# Side-chain substitutions in a minibinder against scarab odorant binding protein 25

A helical valine is the most distinctive residue at this site on odorant binding protein 25 from Scarabaeidae: hydrophobic side chains from both helices of the starting 70-residue minibinder converge on it. Every statement about binding here is inferred from predicted structures, and nothing has been measured.

Target sequence: MEKIILLMCILSLEDVQAFSSDNQNQAITKCIQKTGVDESIVTRMGVTLDIPDNSVVKKFLACLNKKLGFQNEEGDMLFDNLRGNLVGMSSEEVNSTVSTCKQVKGTNSIENSYLVTKCIFRKIKSIIKLKKRK

Starting binder: QSSEDYIEIPISEIPFRLLMNRLRNGPPEEARELVRLFRELLEDLREAGYRIPRSQEERFEKLAAEVEAQ

Each mutant is built on and compared with the reference, the best design so far. All substitutions are in the binder.

## Ile9Leu + Glu13Ala

Ile9, in a binder loop, rests on target Ile5, while Glu13 in helix 1 has no stable partner. Computed binding goes up, and this mutant becomes the reference. The binder shifts: Leu9 holds no lasting contact, Ala13 grazes target Gln24, Gly46 and Phe121, and Ile14 leaves target Ile28. The contacts do not explain the gain, though alanine may favor the helix.

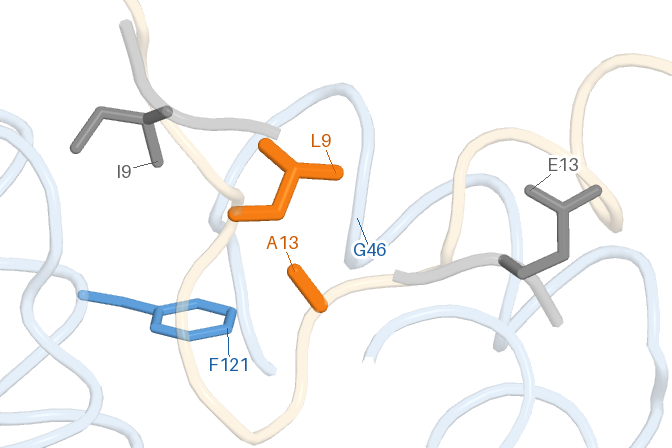
Ile9Leu + Glu13Ala near target Gly46 and Phe121, with the old binder laid onto the new pose, old side chains gray, new ones orange and target residues blue. Each close-up shows one of several predicted models, with close polar atoms joined by dashes; the text follows the consensus of the predictions, so the two can differ.

## Leu19Tyr + Phe38Arg

Leu19 in helix 1 lies against target Thr43 and Val47, and Phe38 in helix 2 shares that valine. The pair is predicted to weaken binding. In a shifted pose, Tyr19 keeps only Val47 and Arg38 hardly reaches it. Poorer hydrophobic cover probably outweighs a new salt bridge from Arg59 to target Glu14.

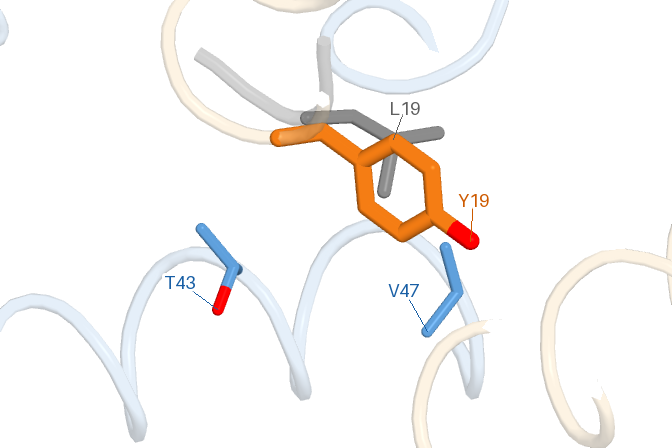
Leu19Tyr beside target Thr43 and Val47.

## Pro15Met + Leu34Phe

Pro15 in helix 1 contacts target Ile28, and Leu34 in helix 2 contacts target Thr43. The modelled interaction gets stronger, and both substitutions enter the reference. As the binder resettles, Met15 reaches target Cys9 and Val42, and Phe34 spans target Thr43 and Arg44. Ile14 regains target Ile28, and Glu30 hydrogen-bonds to target Ser40. The larger nonpolar side chains plausibly fill the interface better, although their contributions cannot be separated.

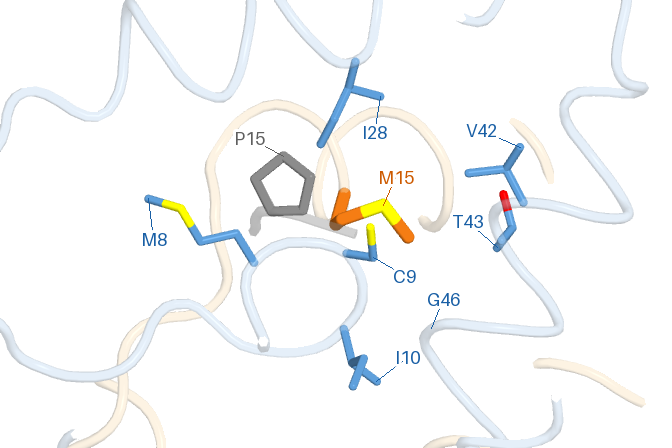
Pro15Met among target Cys9, Ile28, Val42 and neighbors.

## Glu33Phe + Leu41Met

In helix 2, Glu33 forms a salt bridge with target Arg44, and Leu41 sits on target Val47. This mutant ranks far lower. Both new side chains keep the same partners, but phenylalanine cannot pair with arginine's charge. Met15 also loses target Cys9, and Leu45 loses target Ile128. The missing salt bridge is a likely cause, though Met41 may contribute.

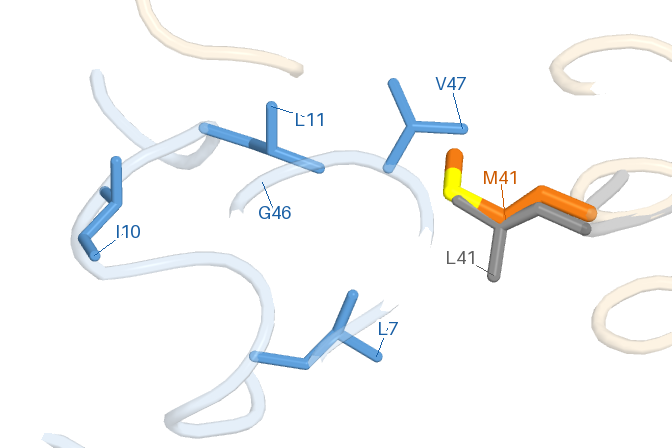
Leu41Met near target Leu7, Ile10, Leu11, Gly46 and Val47.

## Met15Ala + Phe34Leu

Met15 meets target Cys9 and Val42, while Phe34 covers target Thr43 and Arg44. Computed binding goes down sharply. The pose moves, leaving Ala15 against target Leu11 and Leu34 on Thr43 alone. Shrinking both side chains probably leaves the interface underfilled.

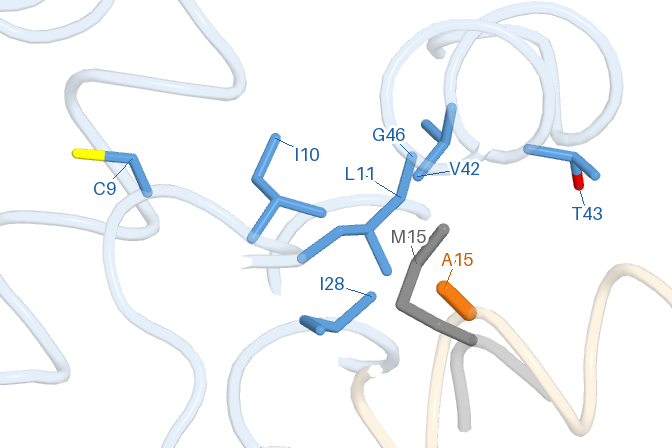
Met15Ala with target residues including Cys9, Leu11 and Val42.

## Ile7Val + Ile14Val

Loop residue Ile7 brushes target Gly88. Ile14 in helix 1 lies on target Asn25 and Ile28, with a backbone hydrogen bond to the asparagine. Predicted binding is about the same, and the reference stays. Val7 has no regular partner and Met15 loses target Cys9, but Val14 contacts target Gln24, Asn25 and Ile28. A smaller branched side chain apparently serves this patch adequately.

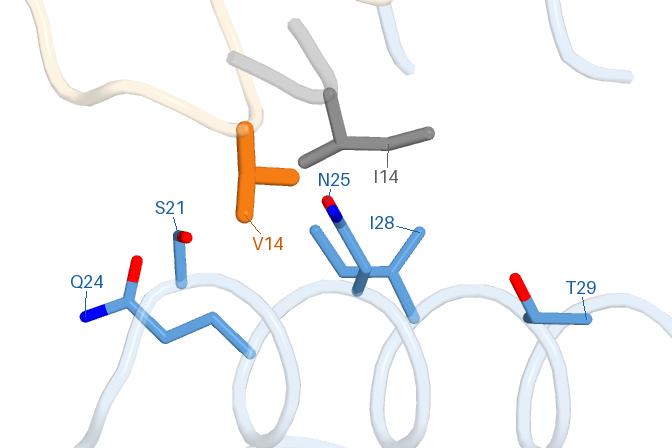
Ile14Val facing target Gln24, Asn25 and Ile28.

## Pro10Ala + Arg22Gln

Pro10 in the loop skims target Leu11, Ser12 and Glu14, and Arg22 in helix 1 leans on target Ser40 and Thr43. The mutant ranks about level and is not kept. Gln22 preserves both contacts, suggesting that charge matters little there. Ala10 meets target Glu14, Ile7 meets target Ile4, and Glu8 forms a salt bridge with target Lys3, while Met15 loses target Cys9. The extra loop contacts bring no evident net gain.

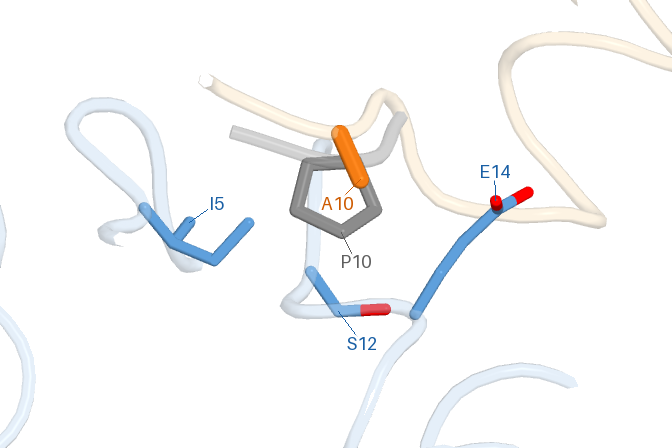
Pro10Ala near target Ile5, Ser12 and Glu14.

## Phe38Tyr + Asp44Gln

Phe38 rests on target Val47, and Asp44, further along helix 2, forms a salt bridge with target Lys132. Together the substitutions are predicted to diminish binding. Tyr38 stays on Val47, joined by binder Leu19 and Leu37 as the pose shifts, while Gln44 only grazes target Ile128 and Lys132. The cost could come from the lost charge pair or from a hydroxyl in nonpolar surroundings.

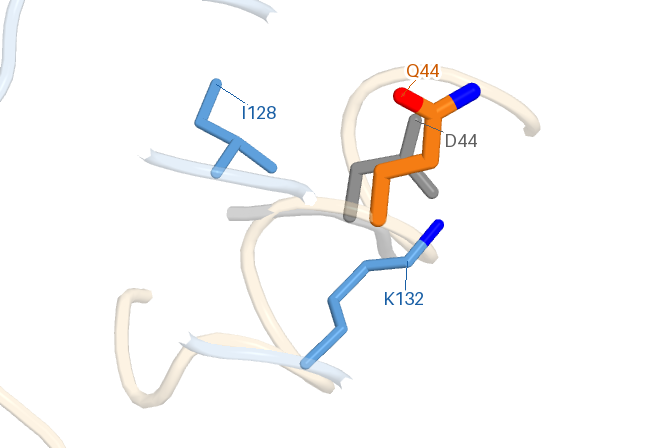
Asp44Gln beside target Ile128 and Lys132.

## Glu8Pro + Leu9Glu

These loop residues make only glancing contact, Glu8 with target Glu14 and Leu9 with target Leu11 and Ser12. The modelled interaction gets weaker. Neither replacement engages the target consistently, the binder moves, and Met15 loses target Cys9. The contacts explain little, but a stiffer loop or a relocated charge may disturb the fit.

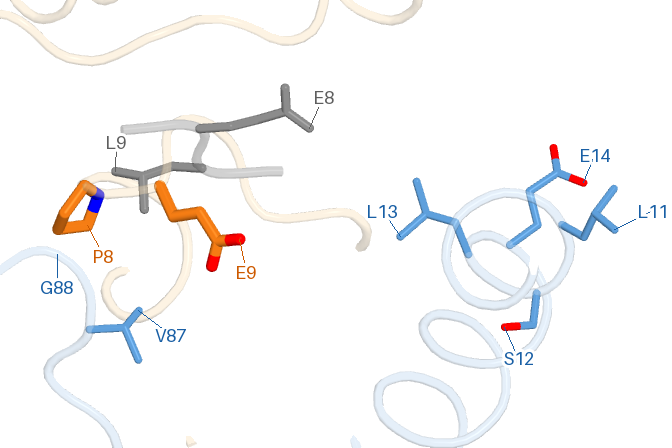
Glu8Pro + Leu9Glu near target Leu11, Ser12, Glu14 and Gly88.

## Ser12Pro + Arg22Gln

Binder Ser12, just before helix 1, touches the target's own Ser12, and Arg22 lies on target Ser40 and Thr43. Computed binding is essentially unchanged, so the reference stands. Pro12 brushes target Gln24, and Gln22 again keeps arginine's partners. Changes elsewhere may cancel out: Glu30, for example, trades its hydrogen bond to target Ser40 for a salt bridge with target Arg44.

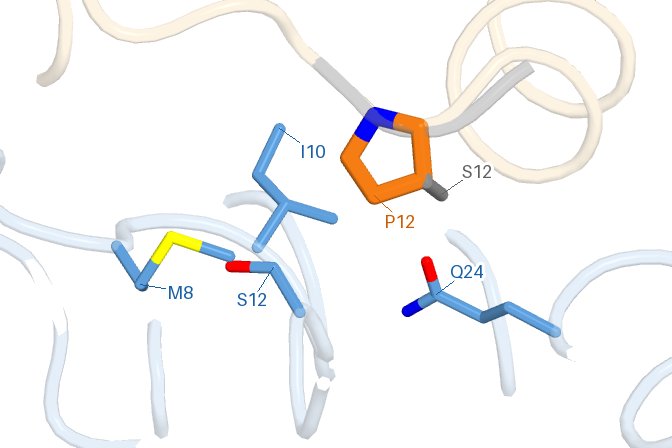
Ser12Pro with target Met8, Ile10, Ser12 and Gln24.

## Phe34Asp + Tyr50Glu

Phe34 covers target Thr43 and Arg44. Tyr50, in the loop after helix 2, nestles against target Gly88 and Lys131, hydrogen-bonding to the glycine backbone and to the lysine. The mutant ranks much lower. The binder cannot be placed reliably, so its new contacts are unknown. Exchanging both rings for carboxylates presumably sacrifices packing and makes burial costly.

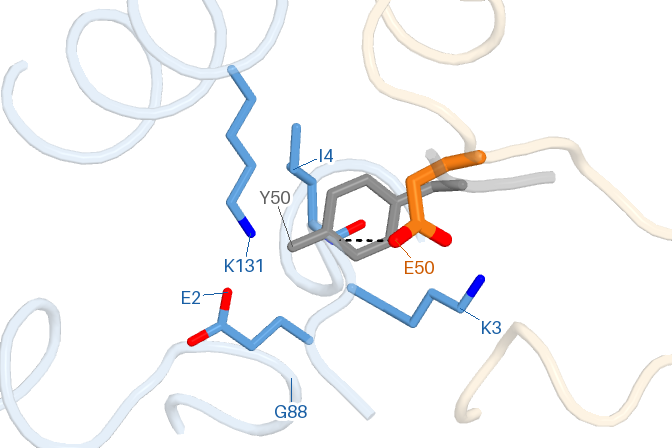
Tyr50Glu with target residues including Gly88 and Lys131.

## Leu9Pro + Leu19Lys

Leu9 lightly touches target Leu11 and Ser12, and Leu19 rests on target Thr43. The pair is predicted to weaken binding greatly. Pro9 has no stable contact, while Lys19 remains on Thr43 in an altered pose. Arg22 swaps that threonine for a salt bridge with target Glu39, Ile14 loses target Ile28, and Glu30 loses target Ser40. A charge amid the packing may be responsible, as may a constrained loop.

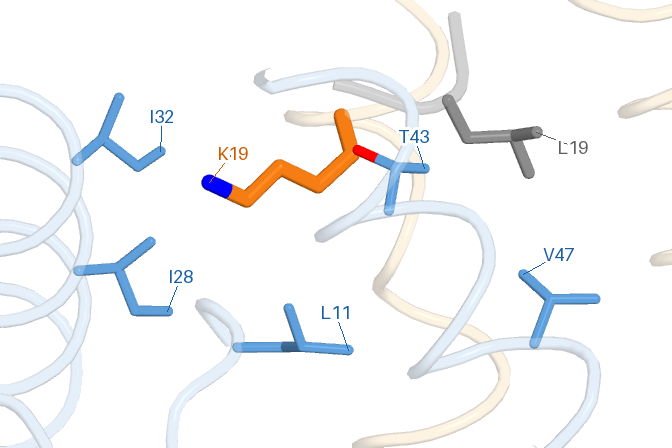
Leu19Lys among target Ile28, Thr43, Val47 and neighbors.

## Phe34Leu + Leu37Val

Phe34 lies across target Thr43 and Arg44, and Leu37, a helical turn away, meets target Thr48. Computed binding goes down. Leu34 only skims target Val47, and Val37 contacts that valine in place of Thr48. Arg22 also leaves target Thr43. The smaller side chains seem unable to cover as much of this target helix.

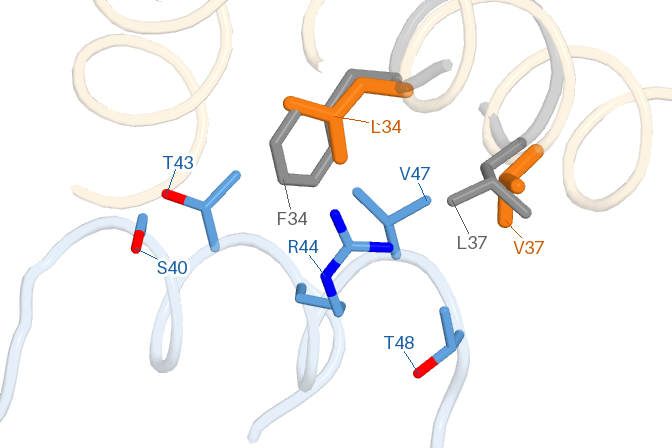
Phe34Leu + Leu37Val opposite target Ser40, Thr43, Arg44, Val47 and Thr48.

## Asp44Ser + Glu47Gln

Asp44 and Glu47 in helix 2 each form a salt bridge with target Lys132. The modelled interaction holds roughly steady, and neither substitution is kept. Ser44 grazes target Ile128 and Lys132, while Gln47 stays on the lysine and gains a backbone-to-backbone hydrogen bond with target Arg133. The salt bridges appear dispensable, unless this bond compensates. That casts suspicion on Tyr38 in Phe38Tyr + Asp44Gln, without isolating it.

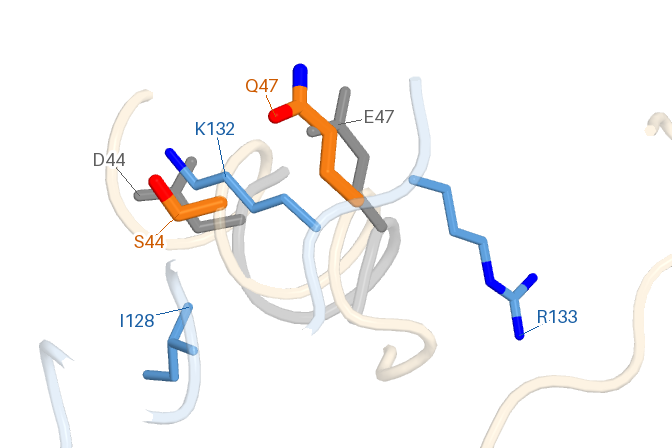
Asp44Ser + Glu47Gln beside target Ile128, Lys132 and Arg133.

## Glu30Ala + Leu37Pro

Within helix 2, Glu30 hydrogen-bonds to target Ser40 and Leu37 contacts target Thr48. This combination is predicted to diminish binding severely, and no dependable pose emerges. Proline probably disrupts the helix. The missing hydrogen bond is a less likely cause, since Ser12Pro + Arg22Gln loses it without penalty, albeit while gaining a salt bridge.

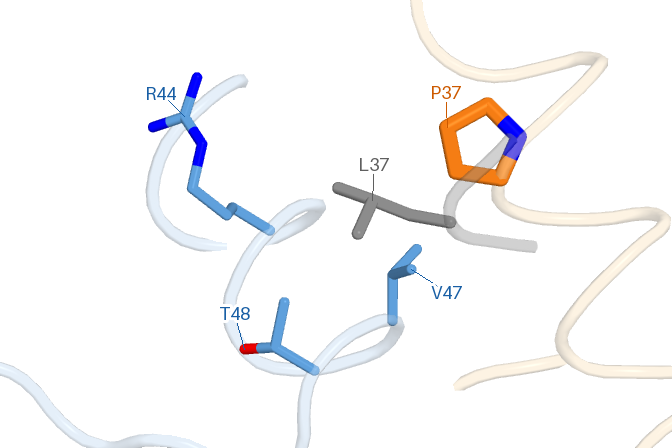
Leu37Pro near target Arg44, Val47 and Thr48.

## Leu9Met + Phe34Leu

Leu9 sits at the fringe of target Leu11 and Ser12, and Phe34 spans target Thr43 and Arg44. The modelled interaction gets much weaker. Met9 settles against target Ile4, Ile5 and Leu6, but Leu34 keeps only Thr43, and Glu30 loses its bond to target Ser40. Added loop packing apparently cannot replace the ring, although Met9 may carry its own cost.

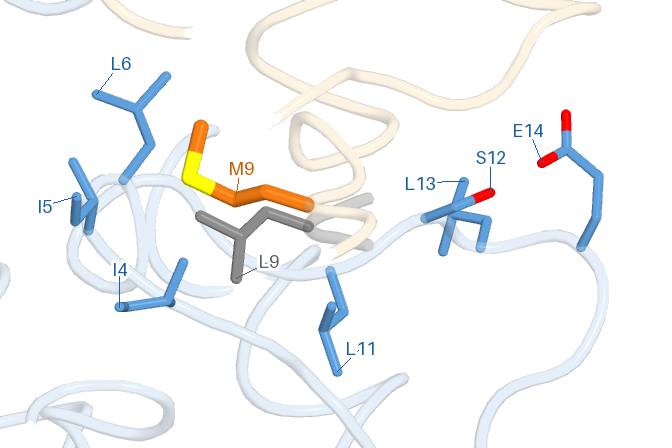
Leu9Met with target Ile4, Ile5, Leu6, Leu11 and Ser12.

## What the target wants from a binder

The best design carries Ile9Leu + Glu13Ala + Pro15Met + Leu34Phe. It ranks far higher than the start, and its interface is predicted with confidence.

Final binder: QSSEDYIELPISAIMFRLLMNRLRNGPPEEAREFVRLFRELLEDLREAGYRIPRSQEERFEKLAAEVEAQ

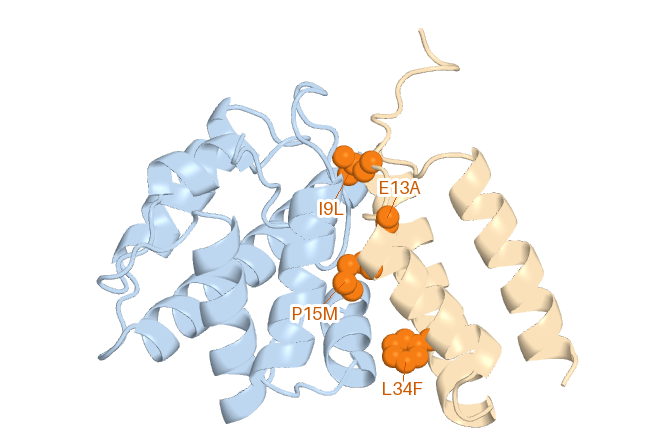
The final complex, with the target pale blue, the binder pale orange and the side chains of Ile9Leu + Glu13Ala + Pro15Met + Leu34Phe as orange spheres.

The predictions favor bulky nonpolar side chains along the target helix bearing Val42, Thr43, Arg44, Val47 and Thr48. Binder Phe34 has the most consistent support, since every mutant that removes it ranks lower, though always alongside another substitution. Met15, Leu19, Leu37, Phe38 and Leu41 complete the binder's hydrophobic face. Around it, the predictions favor keeping acidic Glu33 opposite target Arg44, a branched hydrophobe at position 14 against target Asn25 and Ile28, and the ring and hydroxyl of Tyr50 near target Gly88 and Lys131. Because the substitutions come in pairs, each assignment is an inference.

Neutral polar residues appear tolerated at binder positions 22, 44 and 47, and extra contacts from the loop before helix 1 show no clear benefit. The predictions argue against shrinking the central side chains, adding charged or polar groups to the hydrophobic face, and placing proline within helix 2 or, less certainly, at loop positions 8 and 9.